Changes to an antibody Fv against a putative Bacteroidota endonuclease

The target, a putative endonuclease from Bacteroidota or possibly one domain of it: MFCVYVLYSFSAKRLYTGMTSDLITRFKFHNEKSTKGHTIRYRPWYCIHVEFFSTKSEALLREKELKSGKGRDWIKSNIIPQYL

The starting heavy and light variable domains: VH: QVQLVQSGAEVKKPGSSVKVSCKASGGFFIGSIFSWVRQAPGQGLEWMGGIDPELGTANYAQKFQGRVTITADESTSTAYMELSSLRSEDTAVYYCARTEPPLTDIVFWGQGTLVTVSS VL: DIQMTQSPSSLSASVGDRVTITCRASQSNDYGLNWYQQKPGKAPKLLIYADDRLESGVPSRFSGSGSGTDFTLTISSLQPEDFATYYCQQEYNDILTFGQGTKVEIK

Here is the predicted structure of the unmutated complex.
Amino acid sequence: MFCVYVLYSFSAKRLYTGMTSDLITRFKFHNEKSTKGHTIRYRPWYCIHVEFFSTKSEALLREKELKSGKGRDWIKSNIIPQYL
Amino acid sequence: QVQLVQSGAEVKKPGSSVKVSCKASGGFFIGSIFSWVRQAPGQGLEWMGGIDPELGTANYAQKFQGRVTITADESTSTAYMELSSLRSEDTAVYYCARTEPPLTDIVFWGQGTLVTVSS
Amino acid sequence: DIQMTQSPSSLSASVGDRVTITCRASQSNDYGLNWYQQKPGKAPKLLIYADDRLESGVPSRFSGSGSGTDFTLTISSLQPEDFATYYCQQEYNDILTFGQGTKVEIK
């Protein structure tokens, strides 16, 4: 099971799109487990969108789509407003 | 503290391959992206590629696609870069570098490995 | 792969001068543009991350600005230790790209 996820920093107004086989662990890393010298970099990150795939190749394709200019525009238009 | 320690300098003949290692200590191996950046004498920085050790997925700069292979071994906390079909213009210092998504900046660099390609 | 173009490729300046280096990206992104300083024989050192954020331990005379595709590194009053080569860098679609570098030399 593979997961494509979108993080958003409300304080920085920044997006991140990633892919993982373990969303809970990866999310904790983004918010808790990085080195202390760099811990102020736009935290906290909120997971605002998740899509699940049975194969790695399907997830990779979708991740690339969401990282594209059109994918970022779609997230900003359709996902982020749900949290404002 | 995070440290990236690379394998030693190498002298290679044209047409051969080189494999450089980068052992990570401190910080988290899983959750980081490990990149390789080279710098030819008197030249700028050139990103070659990077790997996500959790997924085993690597991405490469178009210039190096087909000649570079980047791998990671979680059990030894070591990343590797192999460059094949070496030419004299591949003479450079090769750095390993660590980033922590979602940020893309590089704070942690290895000491660099000089690879010299000469006949 | 995106392209990153720095201007100028080199410049000569005196201590105390204001120095401005520009970086143009072929594509915009939301992950931020980073600036590095490199002295001969050493690995690069991060100065600015996320367009305009100063890395810990970096003097306040360094500042970053810009957005989209056009970015600027400014040194408000050049010091002797600032003579180095400067690089911009960003990521787009998991590909990192550096600018070609700007060498700042003593006049």
């Amino acid at each position: 099971m593979f997961c494509v996820y979108v993080l958003y920093s409300f304080s920085a107004k920044r997006l991140y799109t990633g892919m993982t086989s373990d969303l809970i662990t990866r999310f904790k890393f983004h918010n808790e487990k990085s080195t202390k010298g760099h811990t102020i970099r736009y935290r906290p990150w909120y997971c605002i969108h998740v899509e699940f795939f049975s194969t790695k190749s399907e997830a990779l394709l979708r991740e690339k789509e969401l990282k594209s200019g059109k994918g970022r525009d779609w997230i900003k238009s359709n996902i982020i407003p749900q949290y404002l | 503290q995070v440290q990236l320690v690379q394998s030693g300098a190498e002298v290679k003949k044209p047409g051969s391959s080189v494999k450089v290692s980068c052992k990570a200590s401190g910080g988290f191996f899983i959750g980081s992206i490990f990149s390789w950046v080279r710098q030819a004498p008197g030249q700028g920085l050139e990103w070659m590629g990077g790997i996500d050790p959790e997924l085993g997925t690597a991405n490469y700069a178009q210039k190096f696609q087909g000649r570079v292979t980047i791998t990671a071994d979680e059990s030894t906390s070591t990343a590797y870069m192999e460059l094949s079909s070496l030419r004299s213009e591949d003479t450079a210092v090769y750095y390993c570098a660590r980033t922590e998504p979602p940020l893309t900046d590089i704070v942690f660099w290895g000491q660099g490995t000089l690879v010299t390609v000469s006949s | 792969d995106i392209q990153m173009t720095q201007s100028p490729s080199s410049l000569s300046a005196s201590v105390g001068d204001r120095v401005t280096i520009t970086c143009r990206a072929s594509q915009s992104n939301d992950y931020g543009l980073n600036w590095y300083q490199q002295k001969p024989g050493k690995a690069p050192k991060l100065l600015i991350y996320a367009d305009d954020r100063l890395e810990s331990g970096v003097p306040s005379r360094f500042s970053g600005s810009g957005s989209g595709t056009d970015f600027t590194l400014t040194i408000s009053s050049l010091q002797p230790e600032d003579f180095a080569t400067y690089y911009c860098q960003q990521e787009y679609n998991d590909i990192l790209t550096f600018g070609q570098g700007t060498k700042v030399e003593i006049k």

Antibody residues are labelled heavy or light and numbered sequentially along each chain; unlabelled residues are the target's. Every structure and binding outcome here was predicted by computer, and none was measured.

The site had an aromatic patch of Tyr16, His30, Tyr42 and Trp45, where the tip of heavy CDR3 sat. Around it lay many basic side chains: Arg26 and Lys56 toward heavy CDR2, and Arg14, Arg41, Lys67, Arg72 and Lys76 toward the light chain. Each step was compared with the parent sequence, meaning the best design up to that point.

The first step combined heavy p.Asp105Phe, in CDR3, with light p.Tyr49Arg, in the framework. The aspartate had no steady target contact, and the tyrosine grazed Arg41. The predicted effect was negative. The complex could not be placed with confidence, so there were no new contacts to interpret, though adding positive charge and removing negative charge may have suited this basic site poorly.

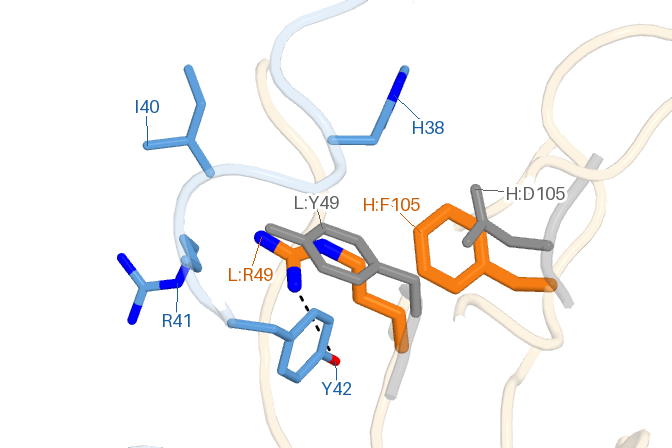
Light p.Tyr49Arg and heavy p.Asp105Phe near His38, Arg41 and Tyr42, with old side chains in gray, new ones in orange and target residues in blue. These views use one predicted model apiece and draw its polar contacts as dashes; the description keeps to bonds found in a majority of the models.

Next came heavy p.Thr57Leu, at a CDR2 threonine that rested against Leu60. It was predicted to be harmless but no real help, and the parent sequence stayed. The leucine lay against Lys56 instead, apparently trading one nonpolar contact for another.

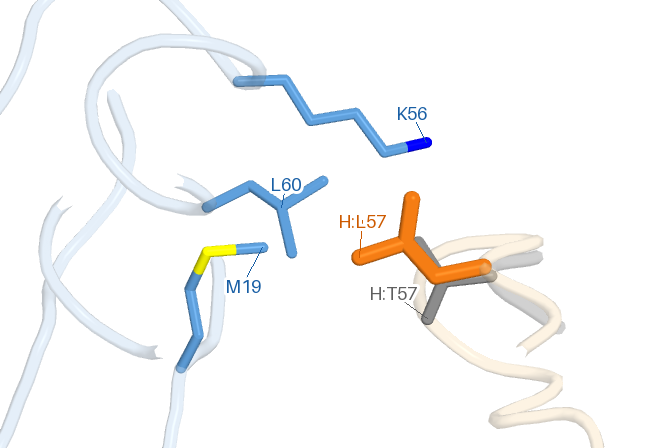
Heavy p.Thr57Leu with Met19, Lys56 and Leu60.

Light p.Gly32Pro replaced a CDR1 glycine at the edge of Arg14. The modelled interface improved, and the change was carried forward. Proline hardly reached Arg14 either, but neighbouring light Tyr31 left Tyr16 and hydrogen-bonded to the Lys67 backbone, while heavy Val2 met Thr35. Proline restricts the backbone, so the benefit plausibly came from shaping the loop.

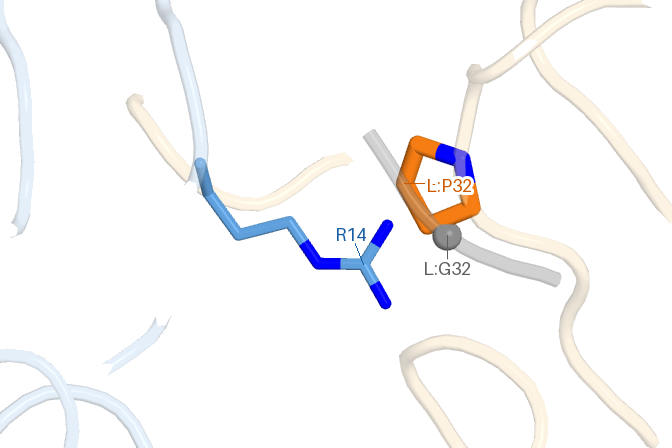
Light p.Gly32Pro beside Arg14.

The fourth step paired heavy p.Asp52Arg with heavy p.Leu103Val. The CDR2 aspartate had formed a salt bridge with Arg26, and the CDR3 leucine had contacted His38, Thr39 and Tyr42. The pair was computed to be favorable, and both entered the parent sequence. The arginine bridged to Glu63, despite the like charge of Lys67 nearby, and the valine packed against His38 and Arg41. Heavy Pro102 gained Leu7, heavy Thr104 gained Tyr16, and the heavy Gly31 backbone bonded to Arg26, although contacts with Lys33 and Thr35 went. The loops seemed to have reseated, but this step could not divide the credit.

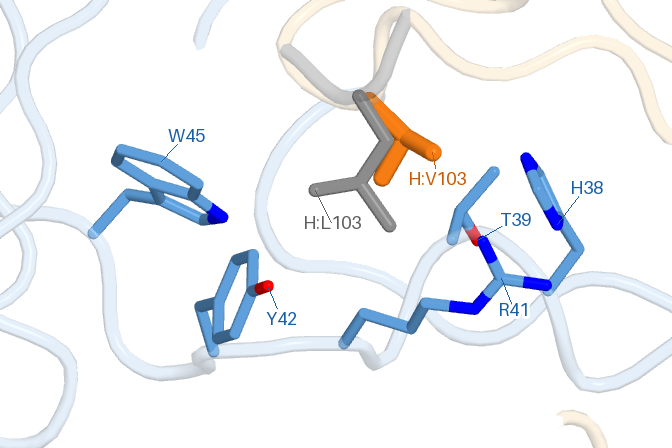
Heavy p.Leu103Val among His38, Thr39, Arg41, Tyr42 and Trp45.

Light p.Tyr31Asp and light p.Asn93Asp were then made together. The tyrosine had bonded to the Lys67 backbone and leaned on Arg72, and the CDR3 asparagine had touched Lys67. This was predicted to be harmful. The new aspartates bridged to Arg72 and Lys64 respectively, but light Asp30 lost its own bridge to Arg72 and light Ala50 its backbone bond to Arg14. The added acids may have competed with existing ones while giving up useful packing.

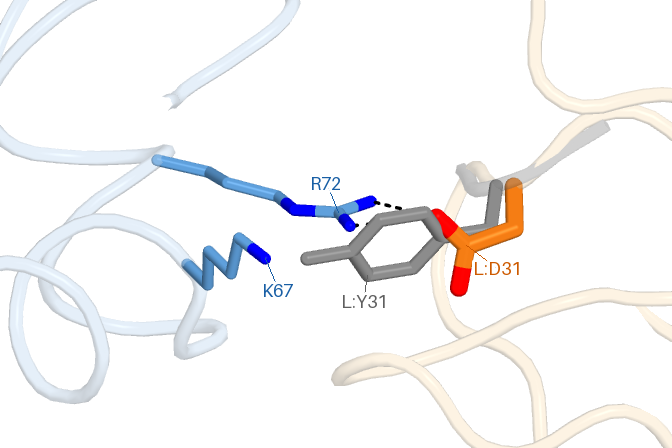
Light p.Tyr31Asp with Lys67 and Arg72.

In the sixth step, heavy p.Arg52Val replaced the partner of Glu63, and heavy p.Val103Leu replaced the valine lying against His38 and Arg41. The modelled interface deteriorated. Heavy Val52 only brushed Arg26, and the leucine kept Arg41 alone. Either the lost salt bridge or the longer CDR3 side chain could have been responsible.

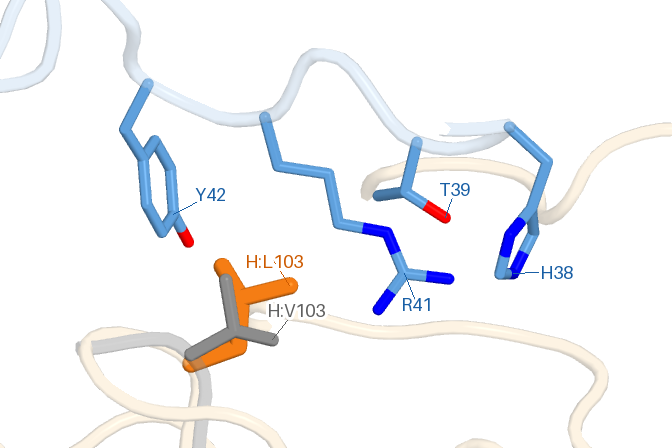
Heavy p.Val103Leu near His38, Thr39, Arg41 and Tyr42.

Light p.Asp51Phe altered a CDR2 residue that was salt-bridged to Arg14. The predicted effect was neutral, and the parent sequence was retained. The phenylalanine found no steady partner, the backbone bonds from light Asp30 and light Ala50 to Arg14 disappeared, and light Ala50 left Tyr42. The contacts did not explain why so much could go at no evident cost.

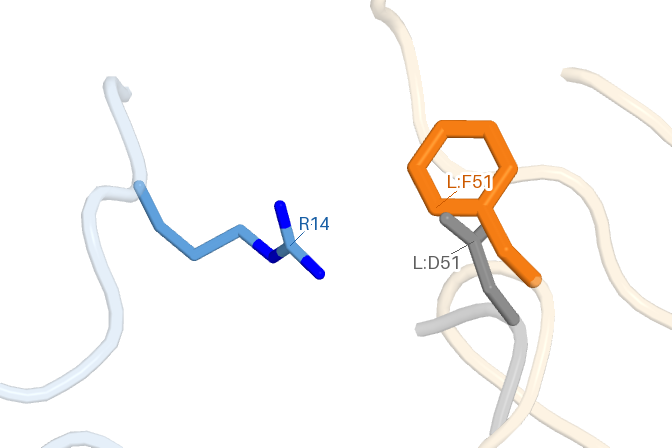
Light p.Asp51Phe beside Arg14.

Heavy p.Pro101Thr changed a CDR3 proline that sat on Tyr16 and bonded through its backbone to His30. It was computed to be unfavorable. Threonine kept both contacts and added a hydrogen bond to Arg26, and heavy Glu100 bonded to Thr35. Further along, however, heavy Asp105 lost a salt bridge to Arg41, and heavy Val107 and heavy Phe108 came off His38. The proline had probably been holding the loop in register.

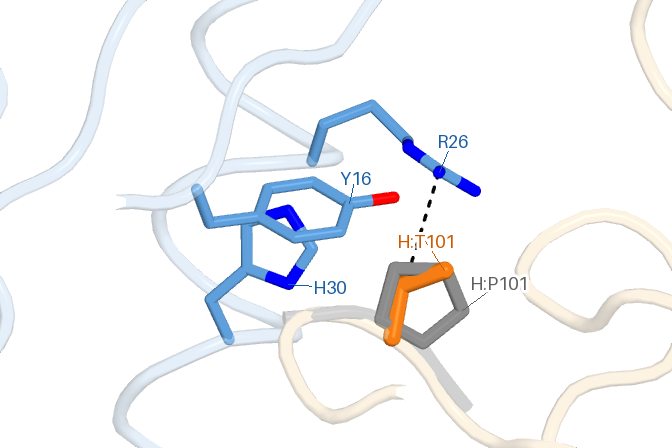
Heavy p.Pro101Thr with Tyr16, Arg26 and His30.

The ninth step brought back heavy p.Thr57Leu, alongside light p.Glu55Tyr. The threonine still touched Leu60, and the CDR2 glutamate formed a salt bridge with Arg41. The combination was predicted to be helpful and became the parent sequence. Leucine now spanned Lys56 and Leu60, and tyrosine packed against Arg41, whose flat guanidinium group suits an aromatic ring. Light Arg53 reached Ala12 and the Ser11 backbone, and heavy Phe28 regained Lys33. The leucine's earlier neutrality hinted that the tyrosine mattered, but that was on a different background, and the tyrosine was never tried alone.

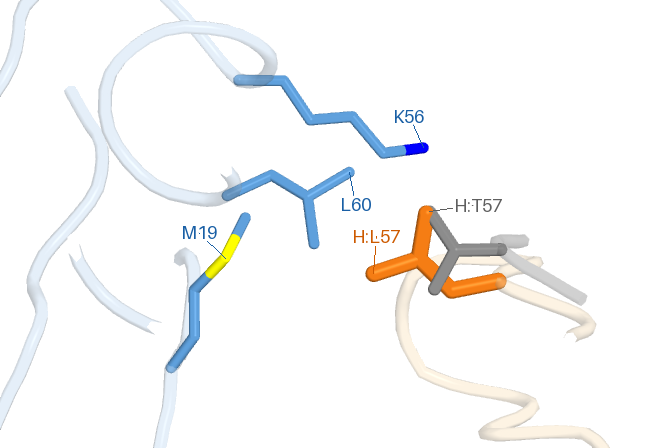
Heavy p.Thr57Leu against Met19, Lys56 and Leu60.

Heavy p.Phe34Ile, at a CDR1 residue with no steady target contact, was combined with heavy p.Val103Leu, where the valine now touched Thr39 and Tyr42. Together they had a negative predicted effect. The isoleucine made no steady contact either. The leucine added His38, but heavy Pro102 lost Leu7, heavy Thr104 lost Tyr16 and heavy Phe28 lost Lys33, suggesting that one or both changes had unsettled the loops.

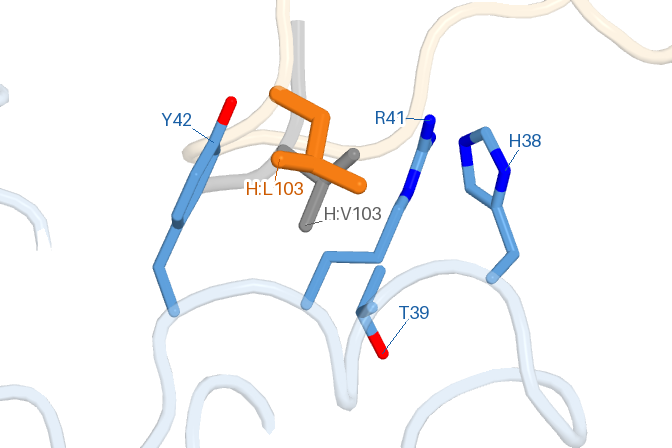
Heavy p.Val103Leu with His38, Thr39, Arg41 and Tyr42.

The eleventh step made heavy p.Phe28His and heavy p.Pro101Val. The CDR1 phenylalanine had lain against Phe29 and Lys33, and the proline against Tyr16. The modelled interface deteriorated sharply. Histidine kept only Phe29. Valine contacted both Tyr16 and His30, yet heavy Thr104 left Tyr16, heavy Gly31 lost its bond to Arg26 and heavy Glu54 stopped packing on Thr20. This again fitted a structural role for the proline, though the smaller, more polar ring in CDR1 may have shared the blame.

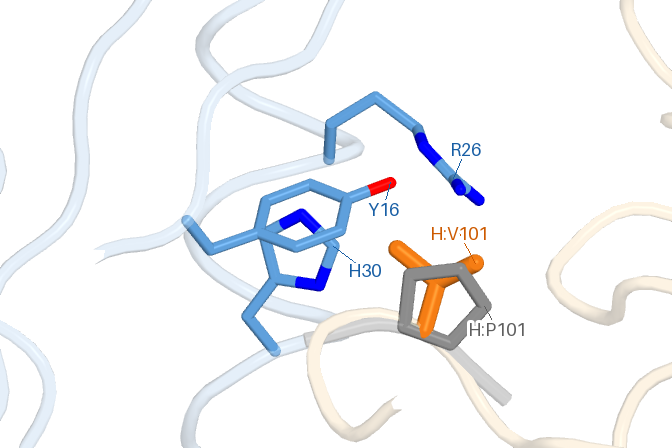
Heavy p.Pro101Val near Tyr16, Arg26 and His30.

Heavy p.Val103Leu was then made alone, replacing the valine on Thr39 and Tyr42. It was predicted to be harmful. Leucine touched Arg41 and Tyr42, while heavy Thr104 lost Tyr16, heavy Phe28 lost Lys33 and light Asp30 no longer packed against Lys76. This isolated a preference for valine, probably because its compact side chain let the neighbouring residues settle onto the aromatic patch.

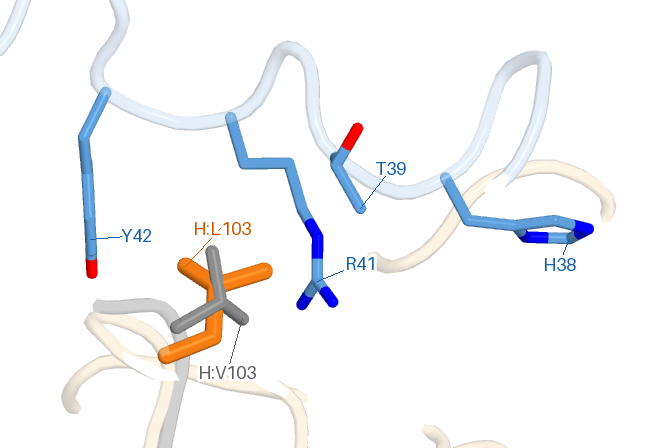
Heavy p.Val103Leu alongside His38, Thr39, Arg41 and Tyr42.

Heavy p.Gly31Ser and light p.Ala50Leu enlarged two small residues. Their backbones had bonded to Arg26 and Arg14 respectively, and the alanine also touched Tyr42. The step was computed to be unfavorable. Serine kept its bond and added Phe29. Leucine packed against Ala12, Arg14 and Tyr42, but the backbone bond to Arg14 was gone and light Arg53 left Ala12. Crowding was a possible cause, though neither change was isolated.

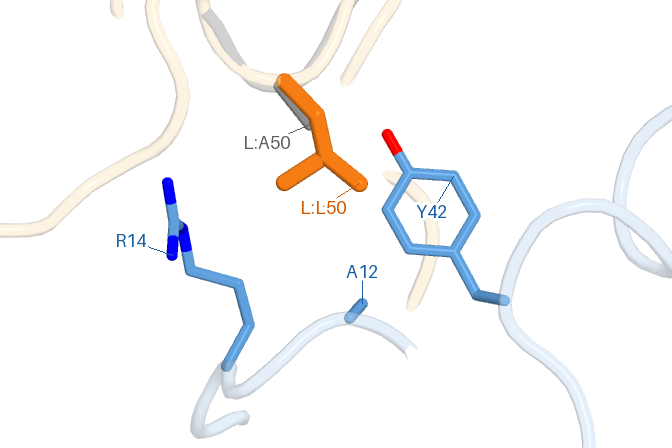
Light p.Ala50Leu with Ala12, Arg14 and Tyr42.

The fourteenth step joined light p.Tyr49Arg to light p.Arg53Gln. The tyrosine by now lay against Arg41 and Tyr42, and the CDR2 arginine held Ala12 and the Ser11 backbone. The predicted effect was negative. The new arginine turned to His38, and the glutamine moved to Arg41 and Tyr42, hydrogen-bonding to the latter. Heavy Asp105 lost its bridge to Arg41, and light Asp30 its backbone bond to Arg14. The tyrosine ring may have helped position Arg41.

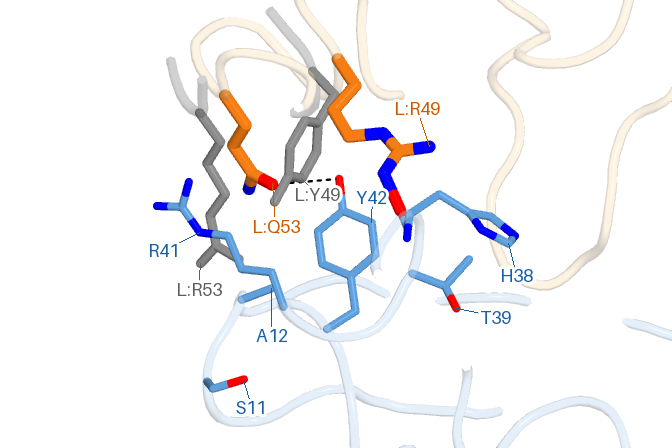
Light p.Arg53Gln and light p.Tyr49Arg with Ser11, Ala12, His38, Arg41 and Tyr42.

Heavy p.Glu54Pro was tried with light p.Asn93Asp. The CDR2 glutamate had hydrogen-bonded to Thr20 and bridged to Arg26, and the asparagine had rested on Lys67. The pair was predicted to be very harmful. Proline made no steady contact, the aspartate only skimmed Lys67 and Ser68, and heavy Leu57 came off Lys56. Losing a well-paired acid was the likeliest cause, although light Asp93 had also featured in an earlier setback.

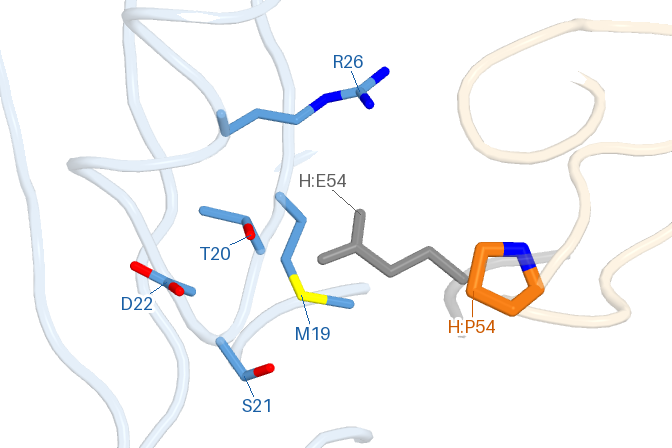
Heavy p.Glu54Pro near Thr20, Ser21 and Arg26.

Light p.Tyr49Met and light p.Tyr92Phe replaced two tyrosines, the first on Arg41 and Tyr42, the second just reaching Ser68 and Gly69 from CDR3. The modelled interface deteriorated. The phenylalanine remained peripheral, while methionine shifted to His38 as arginine had done, and heavy Asp105 again lost Arg41. That recurrence pointed toward the framework tyrosine, though it was never changed alone.

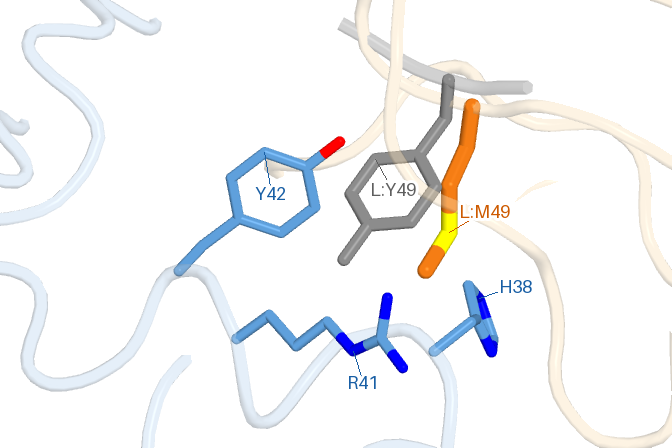
Light p.Tyr49Met with His38, Arg41 and Tyr42.

The seventeenth step combined heavy p.Arg52Lys with heavy p.Leu55Gly. The arginine had bridged to Glu63, and the CDR2 leucine had covered Met19 and bonded through its backbone to Lys56. This was computed to be strongly unfavorable. Lysine preserved the bridge and glycine the backbone bond, but the Met19 contact vanished, and other heavy residues lost Arg26, Lys33 and Tyr16 contacts. Lost hydrophobic packing and a looser loop seemed likely causes, though lysine may also have been an imperfect substitute.

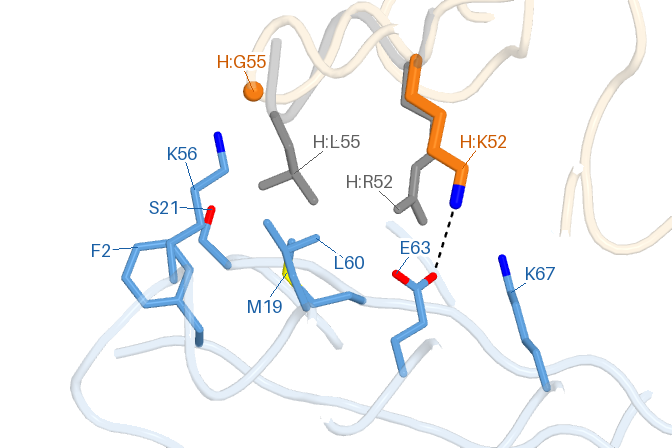
Heavy p.Arg52Lys and heavy p.Leu55Gly with Met19, Lys56, Leu60, Glu63 and Lys67.

The best design overall came from the ninth step and carried heavy p.Asp52Arg, p.Thr57Leu and p.Leu103Val with light p.Gly32Pro and p.Glu55Tyr. It was predicted to be far more favorable than the start, with moderate confidence in the modelled interface.

Its sequence was: VH: QVQLVQSGAEVKKPGSSVKVSCKASGGFFIGSIFSWVRQAPGQGLEWMGGIRPELGLANYAQKFQGRVTITADESTSTAYMELSSLRSEDTAVYYCARTEPPVTDIVFWGQGTLVTVSS VL: DIQMTQSPSSLSASVGDRVTITCRASQSNDYPLNWYQQKPGKAPKLLIYADDRLYSGVPSRFSGSGSGTDFTLTISSLQPEDFATYYCQQEYNDILTFGQGTKVEIK

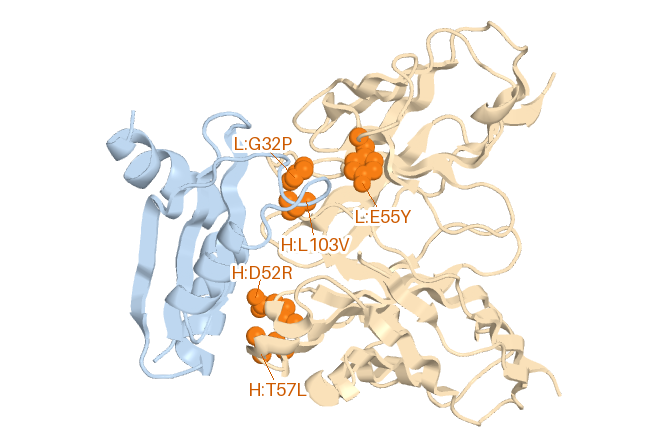
The final complex, with the target pale blue, the antibody pale orange and side chains that differ from the start as orange spheres.

For this target, the predictions favored a firm, compact heavy CDR3 tip on the aromatic patch, with heavy Pro101 and Pro102 at Tyr16 and valine rather than leucine at heavy 103. They also favored proline at light 32, probably for loop shape. These preferences at heavy 101, heavy 103 and light 32 rested on single changes.

With less certainty, they favored a heavy CDR2 offering arginine at 52 to Glu63, glutamate at 54 to Thr20 and Arg26, and leucines at 55 and 57 to Met19, Lys56 and Leu60. Arg41 appeared best served by tyrosines at light 49 and 55 together with heavy Asp105. Light Asp30, Tyr31 and Asp94 covered the basic stretch of Lys67, Arg72 and Lys76, and heavy Phe28 covered Phe29, whereas the bridge from light Asp51 to Arg14 looked dispensable.

The predictions argued against loosening the heavy CDR3 tip, stripping the heavy CDR2 side chains, enlarging heavy Gly31 and light Ala50 together, or adding acids simply because the site was basic. A new local contact often came with a poorer prediction when established contacts elsewhere were lost.